Side-chain substitutions in a minibinder against a winged helix-turn-helix regulator

The target was a winged helix-turn-helix transcriptional regulator from a Nitrospirota bacterium: MARVEEIQTMNTARQNEDLKGVCKETAKLFKILSNSVRLEILCHILSRKEICVKNLTEFLGRRQANVSQHLAILRNTGIIDFTRRENYVCYFLKDKKLVKLLMEFKSTIGKSRMIDFCREDGRGILVEQKFKLITAK

The starting design was a 94-residue minibinder: HSAAAMQALLQLAFQIAVIMVMVSEGRPVRAALQHLLQQVLSFLDQNPNLSEEERDIVKNIIKKAKKIYEERLKEDPEAKEVKRLIEELEKRMS

A model of the two together, with the target as the first chain:
């Protein structure tokens, strides 16, 4: 169990630098995700694998210009990307670790006001069902 | 100030979620987890009268931290402080 390599992995300075990096990225990401409209957008994208702007604005009940501003913020930070389908722009999550992140955050905060919008329609398992469908054949 | 407590707590909840992702990527998590647990303890000291919703969020953070400790850190001699912090937090929430 104890090997020379394990002793050599003890580098407190590197762990401290990694901690500072994690804290900065965490704070930046939390700030981006702390907007309720952006969290709603991400919950809809998560639930459906991808979603086109037209359908997203219908589900959110918000003007397309407002939704597009938040989509741009999410895209510019690398959280989502898009593809073009005829006359529509459709968005998807760029990074699978964001799926895990959102699921862990949702399960941590439970029934807080923030989590209600991630439940999609009051059913807390809908996101898991969509994730299952994406990953299963 | 109740709103301020919830906002701080949501940041802590987000941090444990990030750490869970780091675990899944095989990244070192001991220092980040220790720091988070210290912040949770400080949060409890500063907020003695939590709502039931807030208490549930704290319990969920502790549960996830305990899971990380048992999966990745129980054999790490430098993680004794993480274990101590988890035990202290569990006492606070009992």
């Amino acid at each position: 169990m104890a090997r020379v390599e394990e002793i050599q992995t003890m580098n407190t300075a590197r762990q401290n630098e990694d901690l500072k990096g994690v804290c900065k990225e965490t704070a930046k990401l939390f700030k981006i995700l702390s907007n309720s409209v952006r969290l709603e957008i991400l919950c809809h994208i998560l639930s459906r694998k991808e979603i086109c702007v037209k359908n997203l604005t219908e589900f959110l009940g918000r003007r397309q210009a407002n939704v597009s501003q938040h989509l741009a913020i999410l895209r510019n930070t690398g959280i989502i990307d898009f593809t073009r389908r005829e006359n529509y722009v459709c968005y998807f999550l760029k990074d699978k670790k964001l799926v895990k992140l959102l699921m862990e955050f949702k399960s941590t905060i439970g029934k807080s006001r923030m989590i209600d919008f991630c439940r999609e329609d009051g059913r807390g398992i809908l996101v898991e069902q969509k994730f299952k469908l994406i990953t299963a054949k | 100030h109740s709103a301020a407590a919830m906002q701080a707590l949501l940041q802590l909840a987000f941090q444990i979620a990030v750490i869970m992702v780091m675990v899944s990527e095989g990244r070192p998590v001991r220092a980040a987890l220790q720091h988070l647990l210290q912040q949770v303890l400080s949060f409890l000291d500063q907020n003695p009268n939590l709502s039931e919703e807030e208490r549930d969020i704290v319990k969920n953070i502790i549960k996830k931290a305990k899971k990380i400790y048992e999966e990745r850190l129980k054999e790490d001699p430098e993680a004794k402080e993480v274990k101590r912090l988890i035990e202290e937090l569990e006492k606070r929430m009992s």

The binder's first helix lay across a largely hydrophobic site, placing F14 among target T26, L29, F30, L33, L101 and F105. Its third helix ran past target T108 and I109. At the charged rim, binder E25 paired with target K97, and binder K64 with target E104. All structures were computed, and every effect on binding comes from a calculation rather than an experiment.

The first mutant changed P to V at position 28 and N to R at position 60 of the binder, and predicted affinity rose. On the third helix, R60 kept the asparagine's hydrogen bond to the backbone of target T108, while V28 only grazed the target. Neither contact explained the gain, but the binder shifted, bringing its first helix against target I125 and L126. This became the running best.

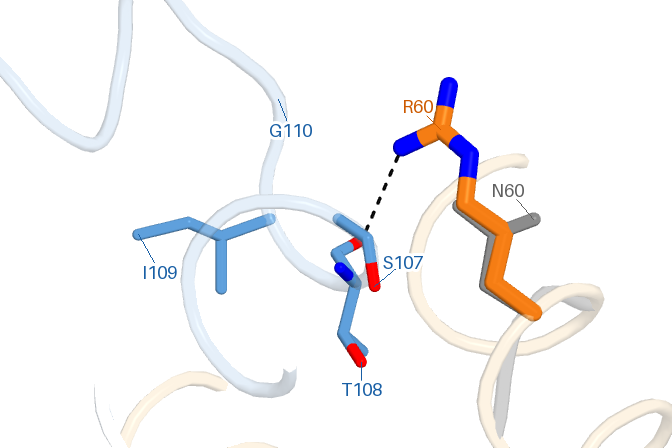
N to R at position 60 near target T108 and I109, with the old binder laid onto the new pose, the old side chain gray, the new one orange and target residues blue. Dashes in these pictures mark polar contacts in a single prediction; the discussion ignores those that don't recur across predictions.

The second mutant combined R to D at position 27, H to Y at position 35 and I to T at position 57. It came out behind in the prediction. On the second helix, the binder lost a salt bridge to target E25 and a hydrogen bond to the backbone of target I134. The smaller, more polar T57 scarcely reached target I109, against which isoleucine had rested.

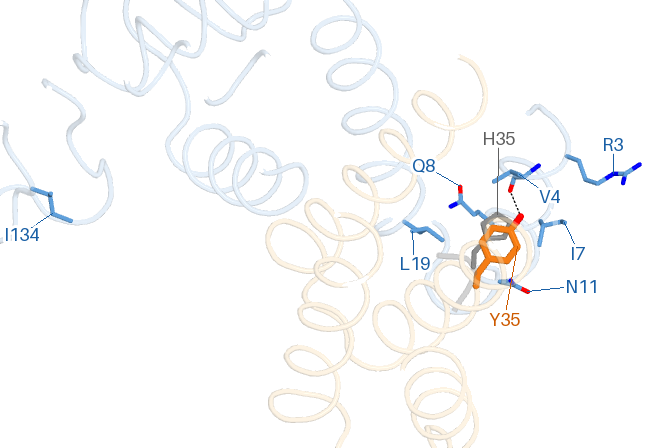
H to Y at position 35, with target L19 and I134.

Changing F to Y at position 14, R to Y at position 30 and A to E at position 31 weakened the modelled interaction. Binder Y14 kept target L101 and F105 but traded F30 and L126 for F131. Neither of the other new residues made a lasting contact, so the likeliest cost was placing a hydroxyl in hydrophobic surroundings.

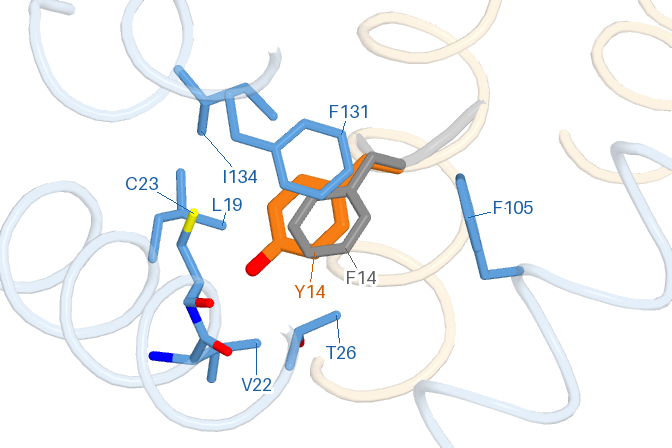
F to Y at position 14, with target T26, F105 and F131 and the old binder laid onto the new pose.

With Q to Y at position 11 and S to E at position 24, predicted affinity stayed about level. Binder Y11 gave up a hydrogen bond to the backbone of target I125 and lay against target T26 and I134. In the loop after the first helix, E24 formed a salt bridge with target K100 but also approached target E104, so repulsion may have offset attraction. The running best was unchanged.

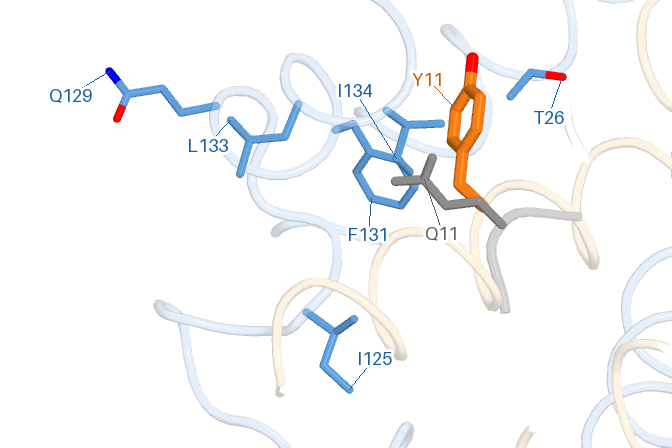
Q to Y at position 11, with target T26, I125 and I134.

The fifth mutant carried A to D at position 13, A to N at position 31, E to A at position 53 and E to V at position 78. It was predicted to impair binding severely. The binder could not be placed reliably, leaving only the old contacts as clues. Aspartate probably suited the snug position of A13 against target F105 and T108 poorly, and alanine could not preserve the salt bridge from E53 to target R113.

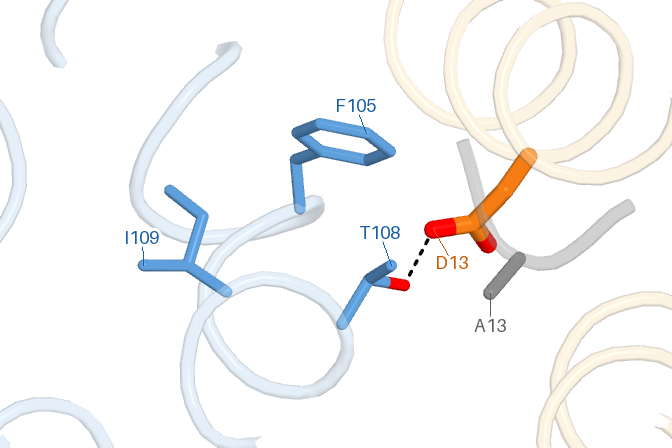
A to D at position 13, with target F105, T108 and I109.

Together, Q to H at position 7, A to K at position 32 and R to A at position 60 were expected to hurt. Binder A60 still touched target T108 but made no hydrogen bond to its backbone, a plausible cost. The binder also slid, with residue 7 moving from target I125 to F30, while residue 32 stayed on the fringe.

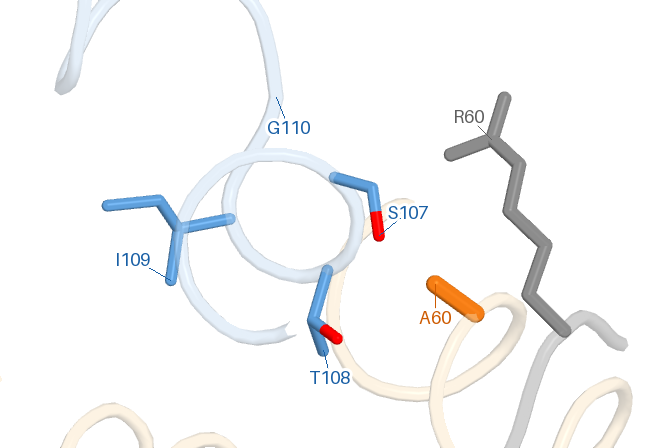
R to A at position 60, with target S107 through G110.

Predicted affinity fell with E to A at position 25 and E to R at position 53. These glutamates had formed salt bridges with target K97 and R113, respectively. A25 made no stable contact, and the hydrogen bond from R53 to target S112 apparently did not make up for the lost charge pairing.

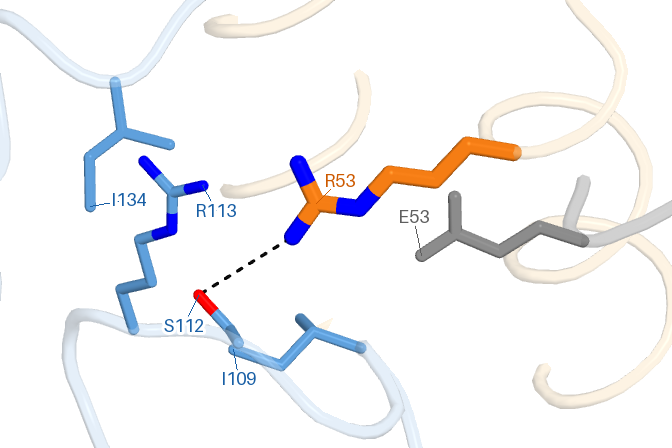
E to R at position 53, with target S112 and R113.

The eighth mutant, with M to I at position 6, Q to Y at position 11 and I to M at position 57, came out ahead in the prediction. The binder shifted away from target I125, and Y11 settled on target T26, A27 and F30, where a broad ring could plausibly cover more nonpolar surface than glutamine. I6 only brushed target M114, and M57 remained against target I109. Tyrosine had found a different seat in the fourth mutant, so its value may depend on its companions. All three substitutions entered the running best.

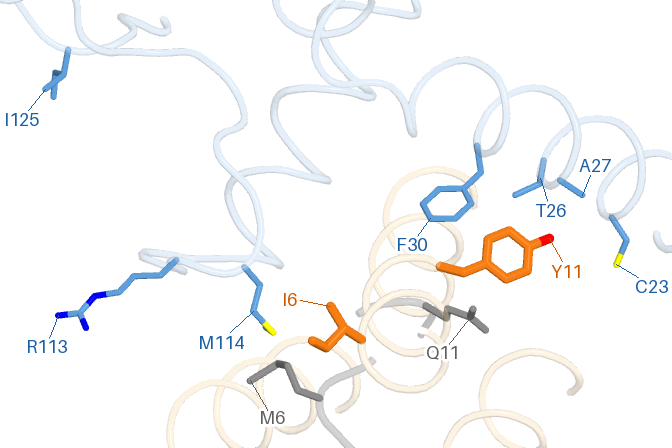
Q to Y at position 11 and M to I at position 6, with target T26, A27, F30 and M114.

Next came L to A at position 10 and S to E at position 24, and the modelled interaction got weaker. From the first helix, L10 had reached target F30, I109 and I115, whereas alanine reached only F30. E24 again paired with target K100. The lost packing may have outweighed that exposed salt bridge, though neither substitution was tested alone.

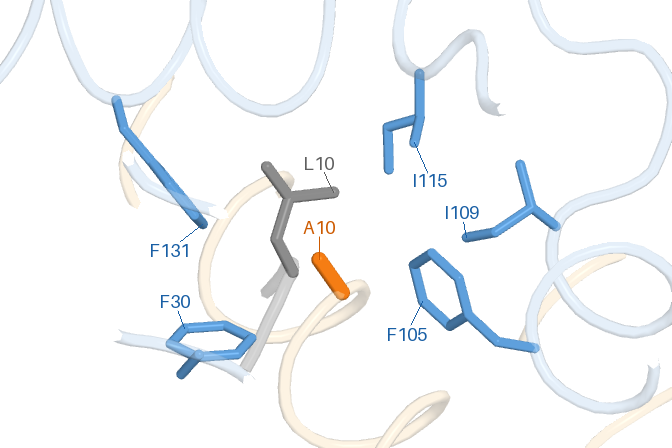
L to A at position 10, with target F30, I109 and I115.

The tenth mutant joined Q to I at position 7, V to E at position 21, S to L at position 24 and M to A at position 57. Predicted affinity fell sharply. Binder V21 had fitted against target K100 and L101, but glutamate barely engaged that patch, perhaps because its charge was costly to bury. L24 lost target K100 and A57 hardly reached target I109, although I7 gained packing against target F30.

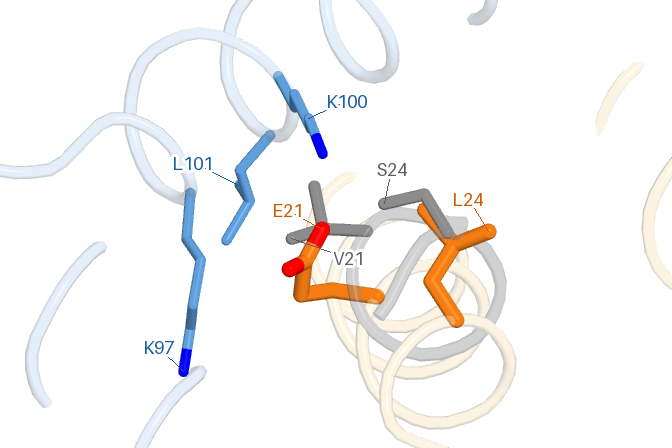
V to E at position 21 and S to L at position 24, with target K97, K100 and L101.

A mutant with Y to F at position 11, F to Y at position 14 and E to D at position 53 came out far behind in the prediction. Y14 lost target T26, L29 and L101, F11 lost target A27, and neighboring binder L10 lost its hydrophobic partners. D53 did gain a salt bridge to target R113. As before, a hydroxyl at position 14 seemed to disturb the center of the interface.

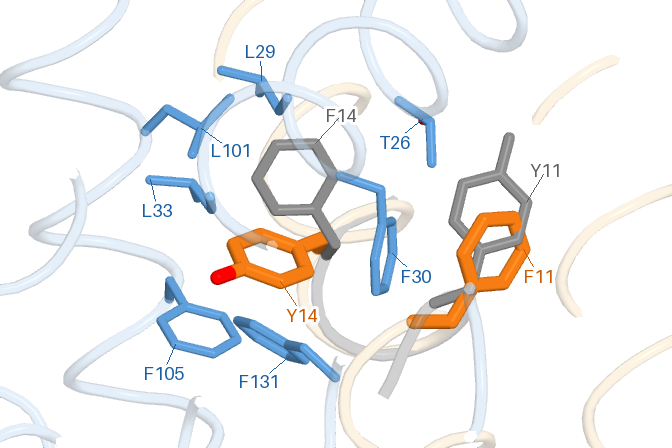
F to Y at position 14 and Y to F at position 11, with target T26, F30, L101 and F105.

The pair F to W at position 14 and M to Y at position 57 was expected to hurt greatly. Tryptophan reached target L98 and L102 but left F30 and L33, and binder L10 also parted from target F30. Y57 kept target I109 and added a hydrogen bond to target S112. The larger rings found new partners, but possibly at the expense of the first helix's fit.

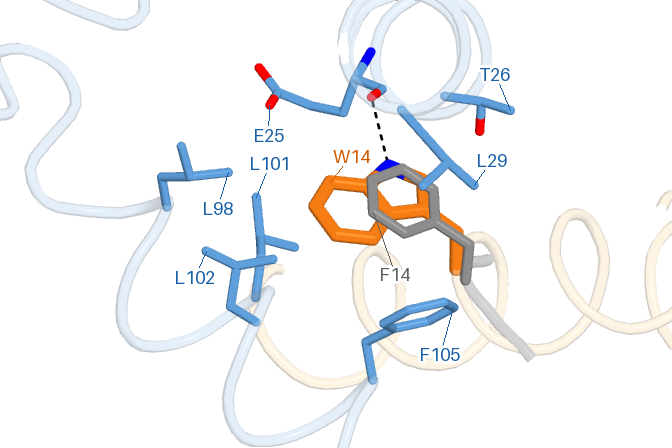
F to W at position 14, with target L29, L98, L102 and F105.

The thirteenth mutant carried Q to K at position 7, L to A at position 10, G to K at position 26 and H to R at position 35. The modelled interaction got stronger. The longer R35 reached target C23 as well as L19, while K7 and K26 made little or no contact. Elsewhere, binder V21 gained target E104 and binder V23 gained target V22. A10 again touched only target F30, so the smaller residue was evidently tolerable in this company. No single substitution could be credited, and all four passed into the running best.

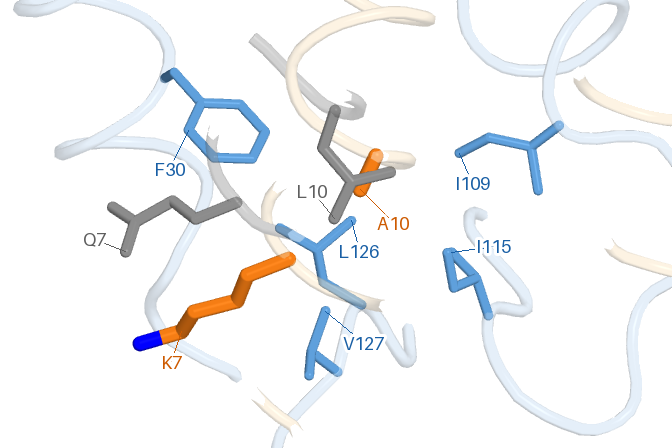
L to A at position 10 and Q to K at position 7, with target F30, I109, I115 and V127.

Changing A to L at position 3, M to N at position 20, V to R at position 21 and M to Q at position 22 was predicted to impair binding greatly. The nonpolar end of the first helix had covered target K97, K100, L101 and E104, where even the charged residues offer hydrocarbon stems. Its polar replacements left that surface as the binder shifted, with Q22 bonding instead to the backbone of target R48. Residue 3 also lost target F131.

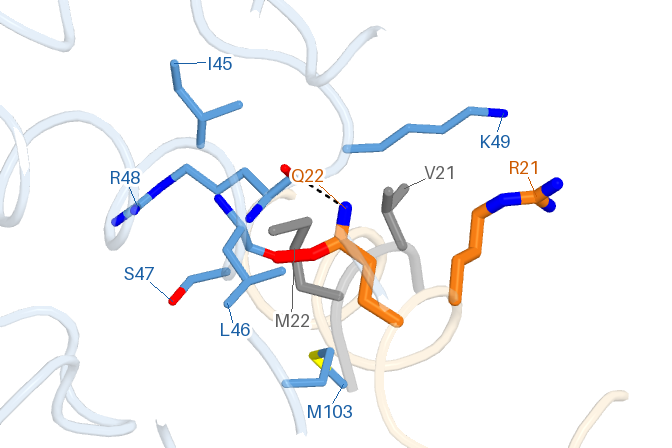
M to Q at position 22 and V to R at position 21, with target S47, R48 and K49 and the old binder laid onto the new pose.

Two reversions, Y to Q at position 11 and V to P at position 28, made predicted affinity fall steeply. Glutamine held none of the tyrosine's contacts with target T26, A27 and F30. Valine had rested against target E17 and D18, whereas proline only skimmed that region. The binder moved as well, suggesting that one or both replaced residues had helped seat it.

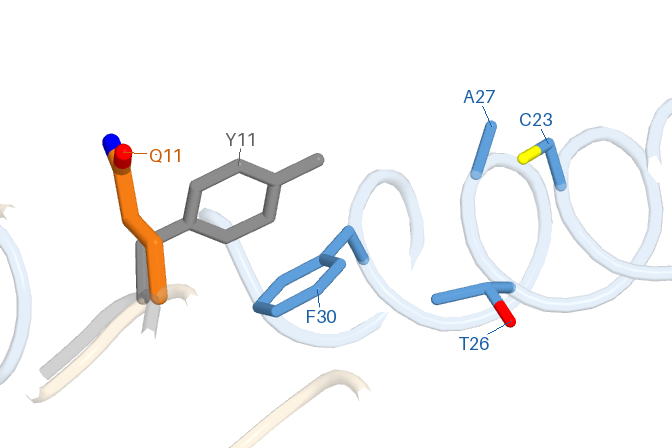
Y to Q at position 11, with target T26, A27 and F30.

The sixteenth mutant combined Q to T at position 15, V to S at position 18, V to Y at position 21 and K to H at position 64. Its modelled interaction was much weaker. S18 formed a hydrogen bond with target T26 but lost target L101, and H64 lacked the lysine's salt bridge to target E104. Y21 gained a hydrogen bond to that glutamate, while T15 remained marginal. The new polar bonds seemed a poor exchange for nonpolar packing and a charge pair.

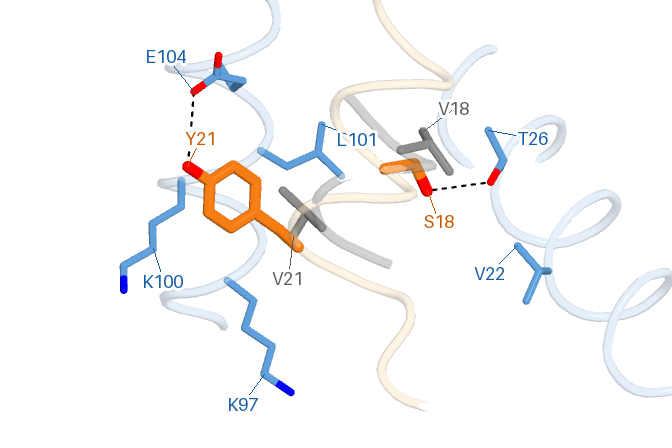
V to Y at position 21 and V to S at position 18, with target T26, L101 and E104.

The prediction hardly changed with R to N at position 35, E to S at position 53 and K to L at position 64. Yet N35 lost target L19, S53 lost hydrogen bonds to target S112 and R113, and L64 kept only its packing against target T108. The contacts did not explain why these losses cost so little. The running best stood.

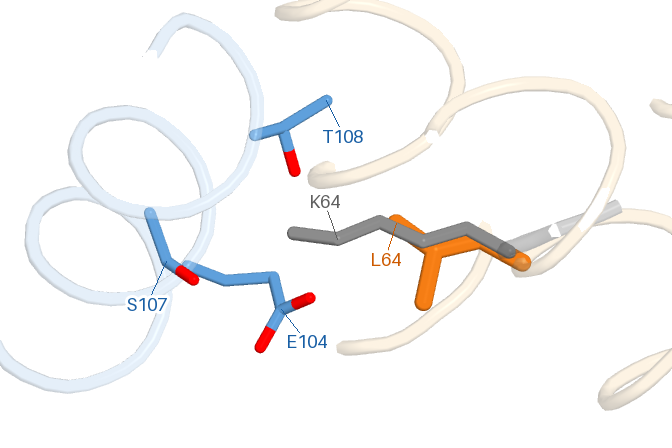
K to L at position 64, with target E104, S107 and T108.

With K to I at position 7, F to W at position 14 and E to M at position 54, the design came out far behind in the prediction. Tryptophan again gained target L102 and lost F30, while binder Y11 and V18 both came away from target T26. Neither I7 nor M54 held a contact, although E54 had touched target M114. The repeated pattern suggested that tryptophan was too bulky to fit without displacing its neighbors.

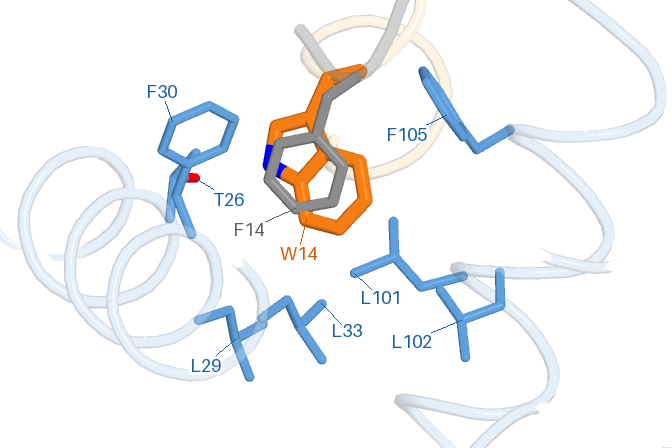
F to W at position 14, with target T26, F30, L102 and F105.

The nineteenth mutant, H to W at position 1 and A to N at position 17, left predicted affinity essentially unchanged. The terminal residue still only brushed target M114. N17 exchanged packing against target F105 for a hydrogen bond to target T108, perhaps an even trade. Neither substitution was kept.

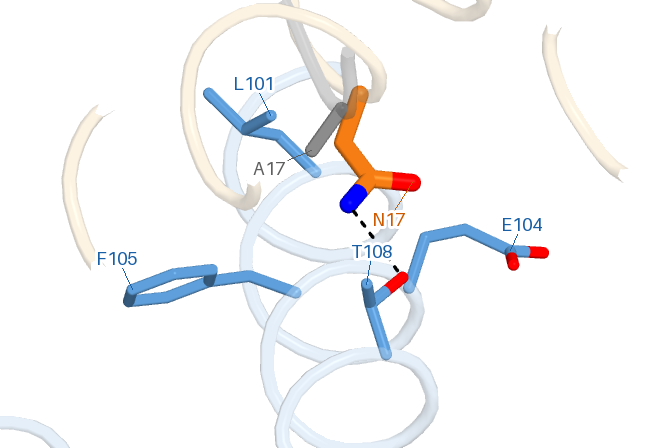
A to N at position 17, with target E104, F105 and T108.

The best design overall was the thirteenth mutant, which came out far ahead of the start in the prediction: HSAAAIKALAYLAFQIAVIMVMVSEKRVVRAALQRLLQQVLSFLDQNPNLSEEERDMVKRIIKKAKKIYEERLKEDPEAKEVKRLIEELEKRMS

It differed from the starting binder in carrying I6, K7, A10, Y11, K26, V28, R35, M57 and R60.

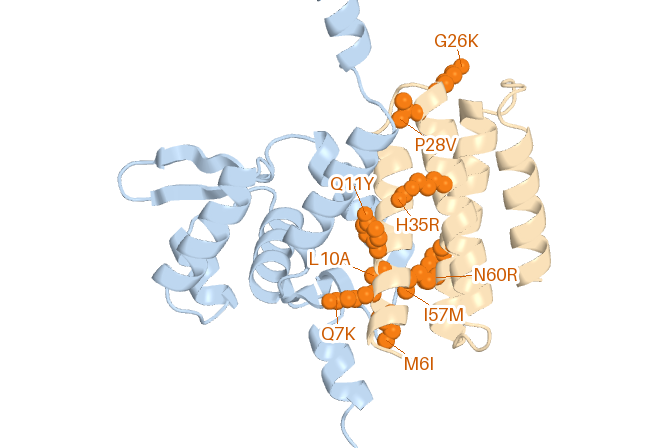
The whole final complex, with the target pale blue, the binder pale orange and side chains that differ from the start as orange spheres.

Because substitutions always came in groups, preferences at single positions remain inferences. The predictions favor a largely nonpolar face on the binder's first helix. Phenylalanine at position 14 fills the pocket lined by target L29, F30, L33, L101 and F105, and tyrosine at position 11 covers target T26, A27 and F30. Around them, the favored residues are a small one at position 13 and compact hydrophobic ones at positions 18 and 21.

At the edges, the predictions favor valine at position 28 beside target E17 and D18, a sizeable aliphatic residue or methionine at position 57 against target I109, and a hydrogen-bond donor at position 60 for the backbone of target T108. Positions 1, 10, 17, 35, 53 and 64 tolerated change in some combinations. The predictions argue against tyrosine or tryptophan at position 14, charge at positions 13 and 21, a small residue at position 57, and removing the acids at positions 25 and 53 together. They generally disfavor trading the central hydrophobic fit for an extra hydrogen bond or salt bridge.